Student: The target is a bacterial plasmid stabilization protein: MLSLDLTKDACKFWRSLDSKQYKQISNKILSLLEDPAPSDLKALQGNDQNFFRVDVGEFRIIYRIEASTLKLALIGRRNDDTVYKQFKRKY

The starting nanobody, numbered sequentially along the chain, is: EVQLVESGGGLVQAGGSLRLSCAASGFTGSISSATWYRQAPGKEREWVAAINSGGNTFYADSVKGRFTISRDNSKNTVYLQMNSLKPEDTAVYYCNVAIRSLSGRKRSYWGQGTQVTVSS

Backbone model:
């Protein structure tokens, strides 16, 4: 099982969700720590830092793996281009 | 019971190649995904490469371009082709295989590990 490292932005977004959505995201994160290559995994195109994305409901999780740590960079809504802008600004 | 057996490790000179195998048996259903990890002495186990059920492959930065993960579902076997080996690739290599049962439940299993030693 991988260790988890969350960014401040990912944590803020996660804490802003209602209880159902919070649980949905929590369950997905735990499954990624056990199996970081789920069937819906996609490599994020257009950067050299080897980021991945997965979707869970209306949400998208962007992460990378360094050694034994899953580094969760961002959580956002799939249809919100601000997630993409935020990602590009930082990565 | 589910068994995973890694093989193909050994001693090789820098610049050489090895092919690791992870053969899975003792289950009904299918392999969903597979991941190779490695652990060098005194270090934490690190993620190396993964292949998902759709056949997409993913690699750690340190091995990208040199290692290739693949699978043969007819043999329930996962492979790691390691080319251009470096001394820093020296480690015990473990496979972790997620197996989906006929009921749809998914569980992951670990192999025993196989030693890879790369000399300069």

Tutor: Every structure and change in binding we discuss is computed, not measured.

Student: Is predicted binding tighter or looser after N52G, F58Q and S108T in the binder?

Tutor: Looser. In CDR2, N52 hydrogen-bonds to the target's P38 backbone and touches S39, while F58 rests against the target's L41 and F52. S108 in CDR3 only grazes the target's E34. The mutant has no reliable pose, perhaps because glycine removes a side chain and glutamine replaces a hydrophobic ring. The start remains our working design.

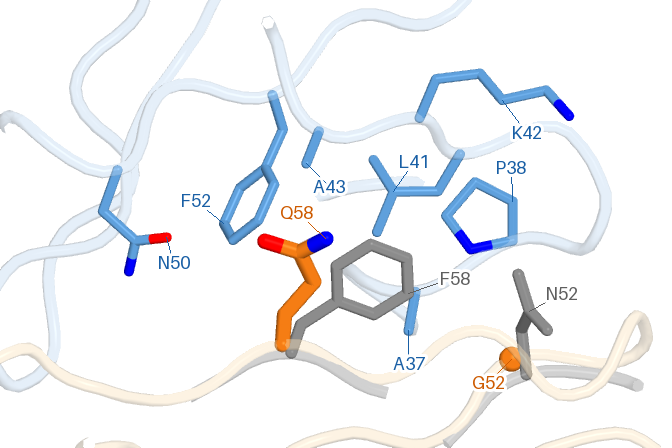
F58Q and N52G overlaid on the earlier pose near target P38, L41 and F52, with old side chains gray, new ones orange and target residues blue. The close-ups each come from a single predicted structure, whose polar contacts are dashed; the text goes by what most predictions agree on, which may be fewer bonds.

Student: Should I expect S33N, A50E, N96K and S108E to leave binding intact, or change it?

Tutor: Change it, for the worse, by prediction, with no dependable pose. S33 in CDR1 hydrogen-bonds to the target's D35. The binder's A50 skims target A37, and its N96 and S108 skim target E34. New glutamates may be unwelcome near that acidic stretch, but no change is tested alone.

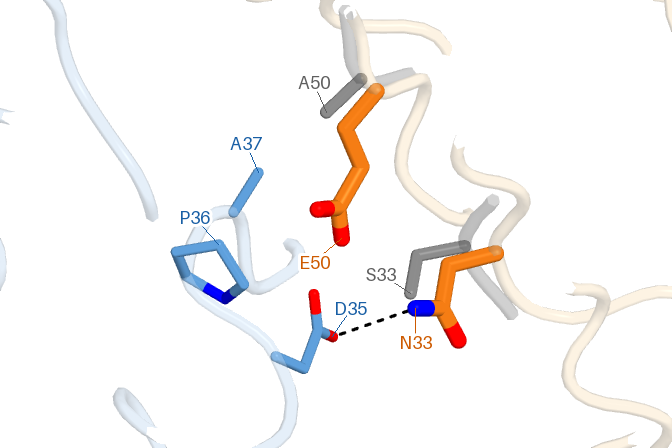
S33N and A50E beside target D35, P36 and A37.

Student: Classify the modelled effect of N52K, N56H and Y59W on affinity: enhancing, neutral or detrimental?

Tutor: Detrimental, and the complex becomes uncertain. In CDR2, N56 brushes target L41, and Y59 bonds to target N50 through its backbone, which tryptophan could also do. Lysine may be too long for N52's place against target P38 and S39.

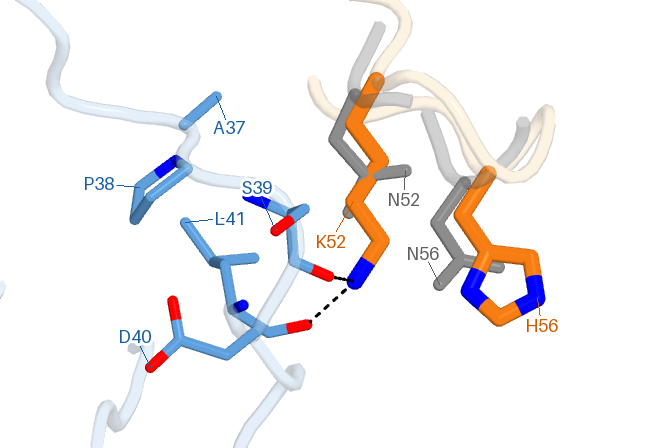
N52K and N56H near target P38, S39 and L41.

Student: Characterise the predicted effect of N52I, S53D, Y59S and A98D.

Tutor: Unfavourable: binding suffers in the model, and no clear placement emerges. Isoleucine cannot make N52's side-chain hydrogen bond. S53 lies lightly against target S39, and A98 in CDR3 against target D35, which an aspartate might repel.

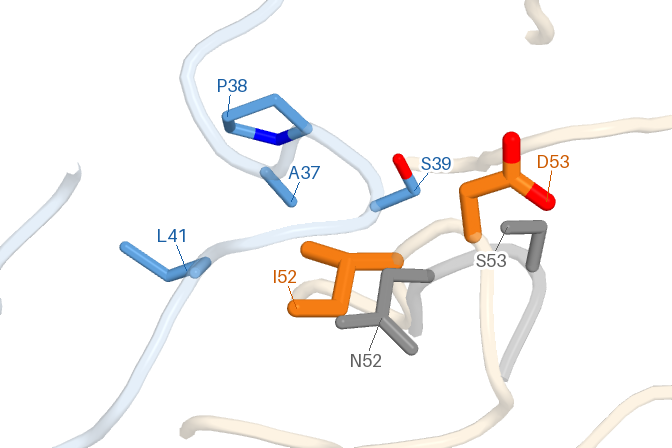
N52I and S53D overlaid on the earlier pose near target P38 and S39.

Student: Is the mutant with F58W and A98Y a predicted improvement over the working design?

Tutor: No, it's a step backward, without a trustworthy pose. Both side chains grow. Tryptophan stays aromatic but may not fit where F58 meets the target's L41 and F52, and tyrosine could crowd the target's D35.

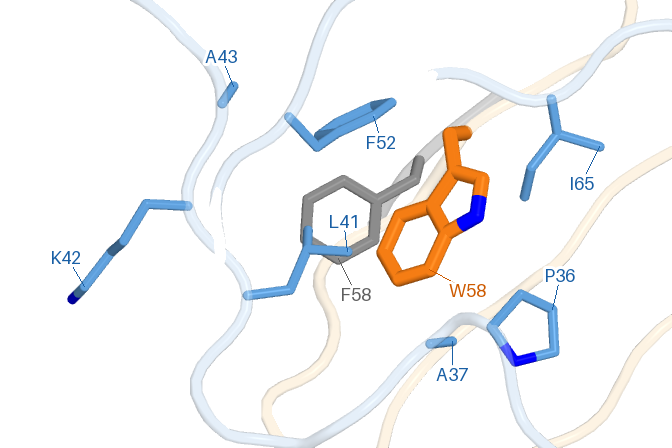
F58W beside target L41, K42 and F52.

Student: Suppose S32N, N56G and A98K were introduced. What would happen to binding?

Tutor: It is predicted to improve, so this becomes the working design. Where alanine hardly reached target D35, K98 forms a salt bridge, though the binder's S33 and K106 lose their bonds to that aspartate. Framework D61 gains contact with target N50. Position 32 has no steady contact either way, and G56 gives up the light touch on target L41. The new charge pair plausibly helps, but is not isolated.

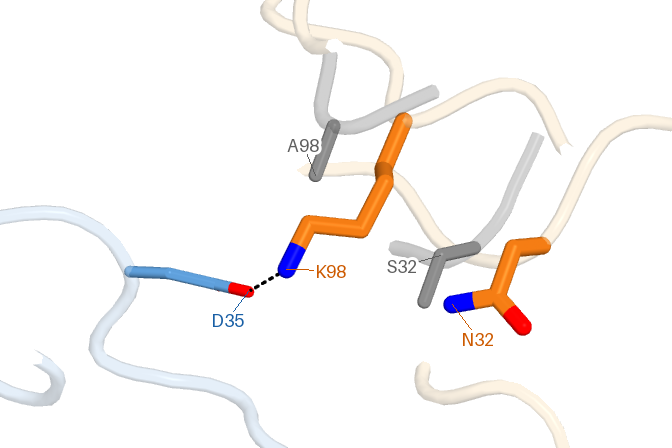
A98K and S32N with target D35.

Student: Tighter or looser in the model after N52Y, S53Y and Y59R?

Tutor: Much looser, with no credible pose. N52 sits against target P38 and S39, and S53 just reaches S39, so two tyrosines may overcrowd that loop. The backbone bond from Y59 to target N50 says little about arginine's effect.

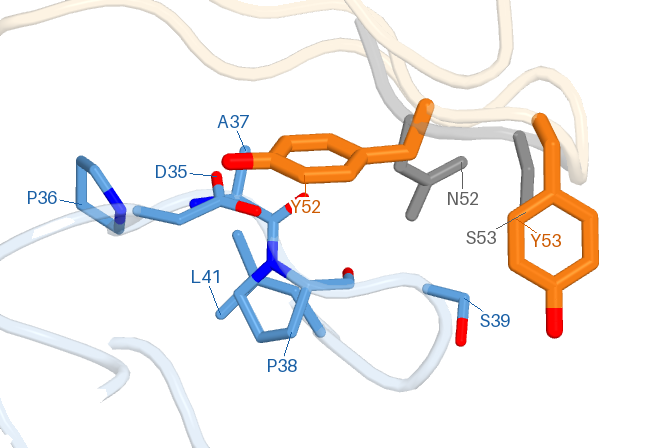
N52Y and S53Y overlaid on the earlier pose near target A37, P38 and S39.

Student: Should I expect S33G with F58L to preserve binding or alter it?

Tutor: Alter it, for the worse, in the prediction, and the docking is unresolved. S33 has no steady contact in the working design, whereas F58 lies against the target's L41, K42 and F52. Leucine is hydrophobic too, but may not replace a flat ring there.

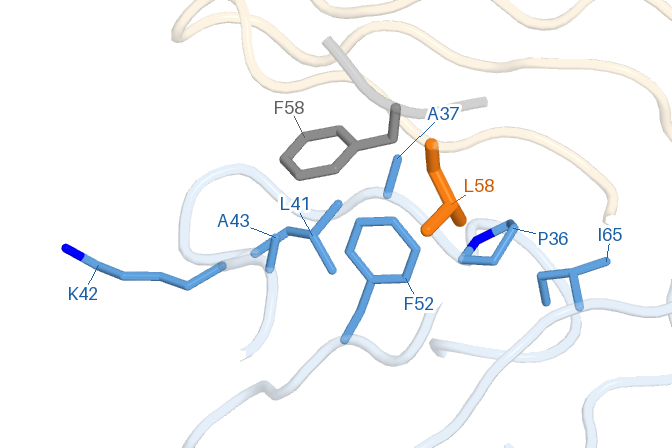
F58L beside target L41, K42 and F52.

Student: Are N52V and I99L together predicted to be enhancing, neutral or detrimental?

Tutor: Enhancing, and both are carried forward. N52 touched target P38 and S39, while V52 nestles against A37 and S39. A compact nonpolar side chain may suit that spot. Position 99 in CDR3 makes no lasting contact before or after, though an indirect contribution is possible.

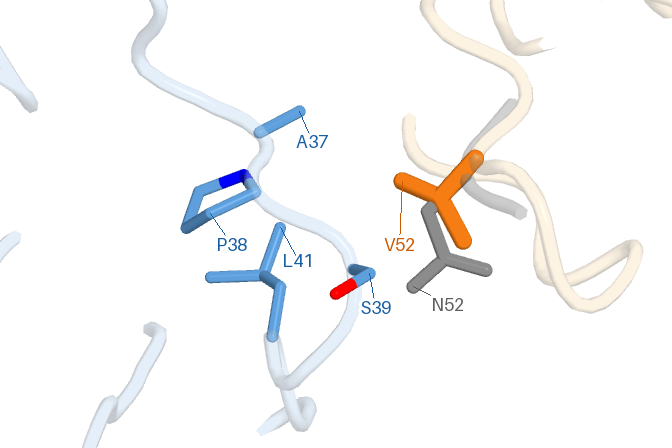
N52V near target A37, P38 and S39.

Student: How would you characterise S53P with R107Q?

Tutor: Very unfavourable: predicted binding suffers badly, and the nanobody finds no convincing position. S53 only grazes target S39, and R107 in CDR3 has no steady partner. Proline restricts the backbone and glutamine removes a charge, but the contacts do not explain the loss.

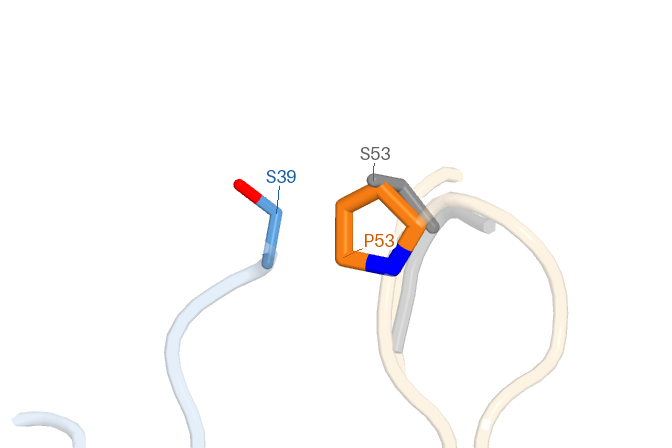
S53P overlaid on the earlier pose beside target S39.

Student: Does the mutant with N32S, V52N, K98A and S101T improve on the working design?

Tutor: No, it is a predicted step backward. N52 recovers its hydrogen bond to the target's P38 backbone. A98 loses the salt bridge to target D35, and K106 takes it up. Positions 32 and 101 have no stable contacts either way. These regained bonds apparently do not make up for what is lost.

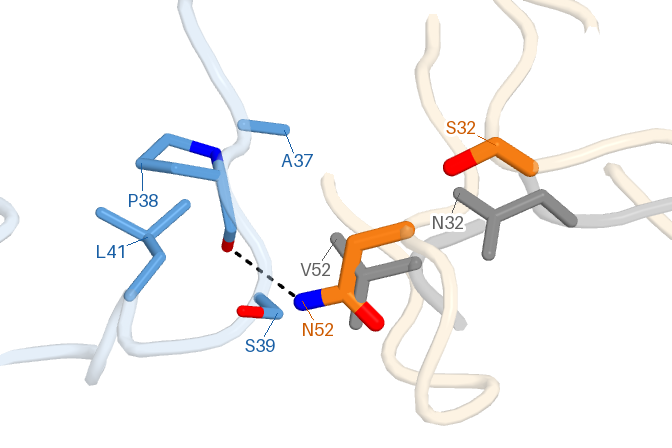
V52N and N32S with target A37, P38 and S39.

Student: Suppose we introduce S53G and F58L. What happens?

Tutor: Binding is predicted to weaken sharply, leaving no reliable pose. Glycine removes a marginal contact with target S39 and may loosen CDR2. Leucine again removes the ring lying against the target's L41, K42 and F52, which I suspect matters more.

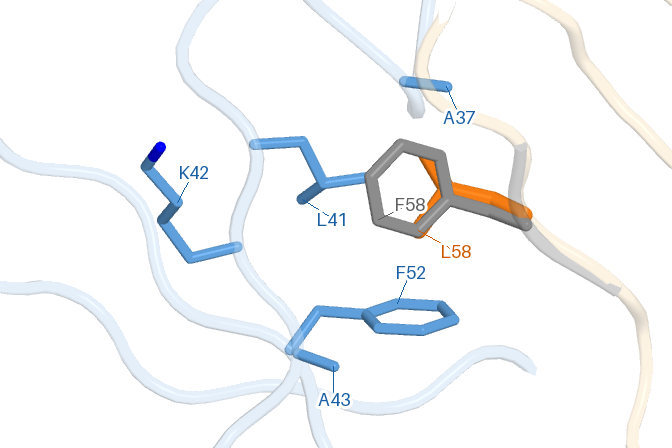
F58L overlaid on the earlier pose near target L41, K42 and F52.

Student: Tighter or looser after V52A and F58H?

Tutor: Far looser, as modelled, and the arrangement is uncertain. Alanine offers less surface than valine to target A37 and S39. Histidine keeps a ring, but a smaller, more polar one that may suit the target's L41 and F52 poorly.

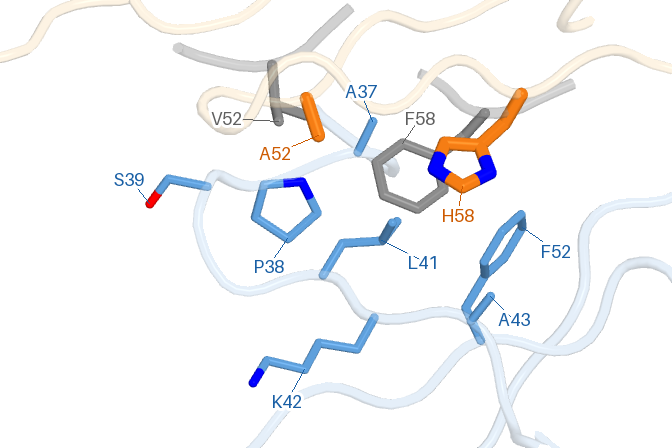
F58H and V52A near target A37, S39, L41 and F52.

Student: Should I expect G29L and R107Q to leave binding intact?

Tutor: Expect a large predicted change for the better, giving a new working design. Neither position, in CDR1 and CDR3, holds a target contact before or after. Elsewhere, the binder's D61 trades contact with target N50 for a backbone hydrogen bond with I65, though it nears the like-charged E66. The binder's K64 now meets target N50, and K98 loses its salt bridge. The benefit looks indirect, and the contacts leave its cause unclear.

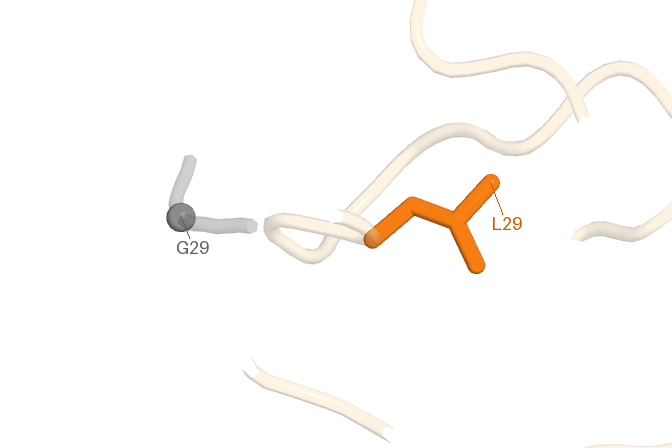
G29L with the old binder overlaid on the new pose, and no target residue close enough to draw.

Student: Classify the computed effect of F58I and K106T.

Tutor: Strongly detrimental, with no dependable pose. In the working design, F58 covers the target's L41, K42, A43 and F52, and K106 in CDR3 forms a salt bridge with target D35. Branched isoleucine may fit the patch badly, and threonine cannot supply the charge.

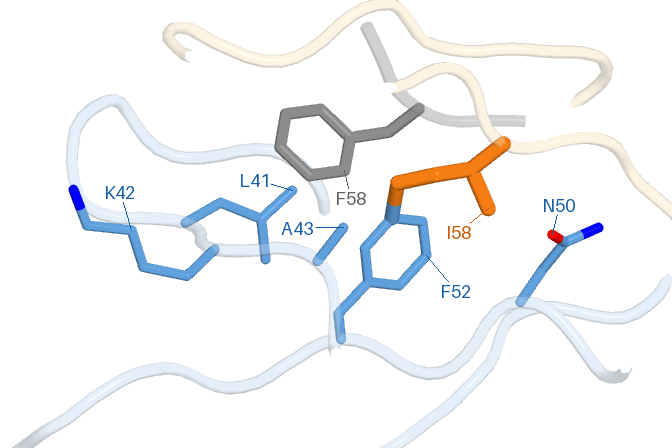
F58I beside target L41, K42, A43 and F52.

Student: Characterise the effect of S33G and S53D.

Tutor: Very unfavourable for predicted binding. Both serines lose their light contacts, S33 with target A37 and S39, and S53 with S39. K98 switches from resting against target D35 to a salt bridge, but K106 loses its own bridge, and D61 loses its backbone bond to target I65. Small local changes seem to unsettle the wider interface.

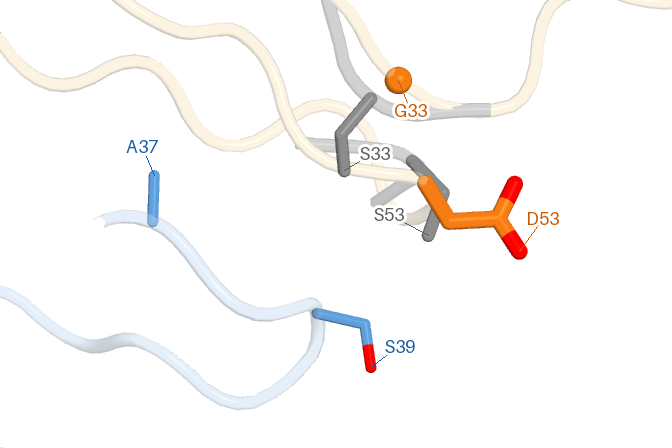
S33G and S53D near target A37 and S39.

Student: Is the mutant with S33N and K106Y an improvement?

Tutor: No, the prediction is a long step backward, without a clear pose. Tyrosine cannot replace K106's salt bridge to target D35, and asparagine may be too bulky where S33 skims target A37 and S39.

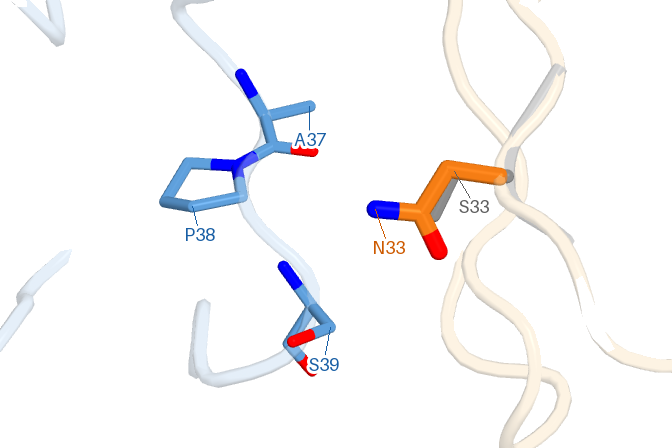
S33N overlaid on the earlier pose near target A37, P38 and S39.

Student: Suppose F58W and K106R were introduced. What then?

Tutor: Predicted binding weakens greatly, and no placement is convincing. Arginine keeps the charge that pairs with target D35, and tryptophan keeps an aromatic face for the target's L41, K42, A43 and F52. Shape may therefore matter too, though either change could be responsible.

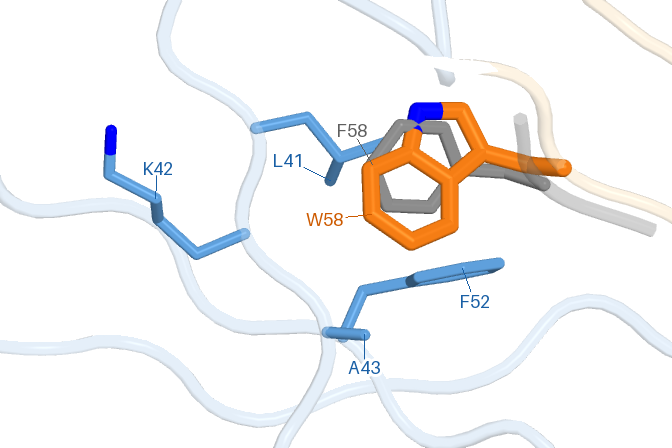
F58W beside target L41, K42, A43 and F52.

Student: Tighter or looser after I31L, S53P, S101T and L102S?

Tutor: Tighter, by prediction, so all are kept. P53 rests against target S39, which serine only grazed, and S33 gains a hydrogen bond to the target's A37 backbone. Positions 31, 101 and 102 make no steady contact either way. Proline may steady CDR2, yet S53P with R107Q fared badly earlier and both are present here, so their effect seems to depend on the surrounding sequence.

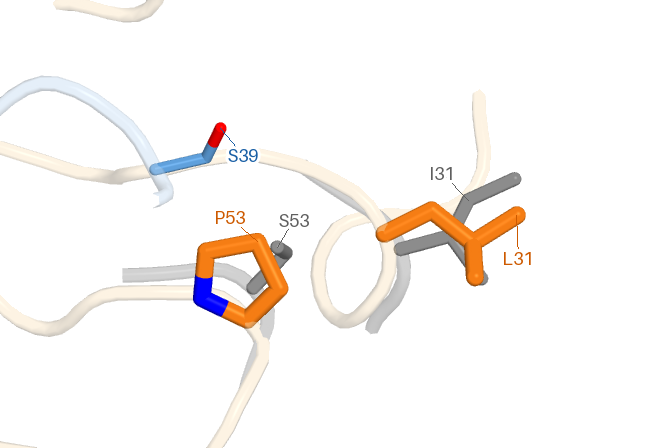
S53P and I31L with target S39.

Student: Which design is best overall?

Tutor: That mutant, which has a confidently modelled interface and is predicted to bind far better than the start: EVQLVESGGGLVQAGGSLRLSCAASGFTLSLNSATWYRQAPGKEREWVAAIVPGGGTFYADSVKGRFTISRDNSKNTVYLQMNSLKPEDTAVYYCNVKLRTSSGRKQSYWGQGTQVTVSS

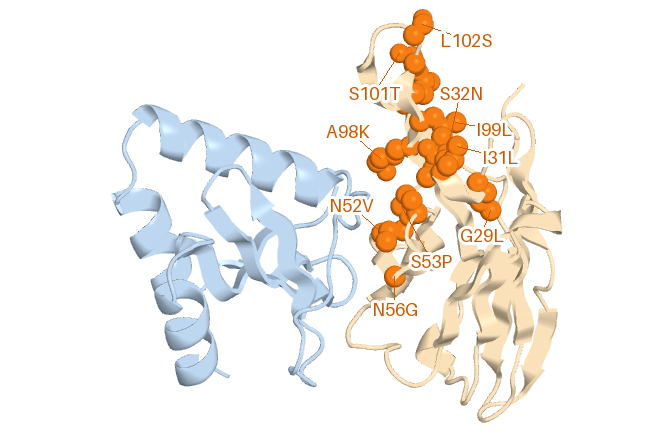
The final complex, with the target pale blue, the binder pale orange and side chains that differ from the start as orange spheres.

Student: What does this target want from a binder?

Tutor: The predictions favor phenylalanine at binder position 58, against the target's L41, K42, A43 and F52. Every mutant replacing it does worse, though each carries other changes. Framework W47 adds a second aromatic against the target's P36, F52 and I65, plus a backbone bond to A67.

They favor compact side chains along target A37 to S39: serine at 33, valine at 52 and, in the right context, proline at 53. Near the acidic E34 and D35 they favor lysines, with K98 bonding to the E34 backbone and K106 pairing with D35.

Around these, the binder's E44 bonds to target S68, E46 touches A67, Y59 and K64 bond to N50, and D61 pairs with R64. The framework positions are never varied, so their preferences are untested.

The predictions argue against replacing F58 or K106, putting large side chains at 52 or 53, and adding acidic residues near the target's E34 to S39. Loop positions without direct contacts still deserve attention, since the large gain with G29L and R107Q comes from such places.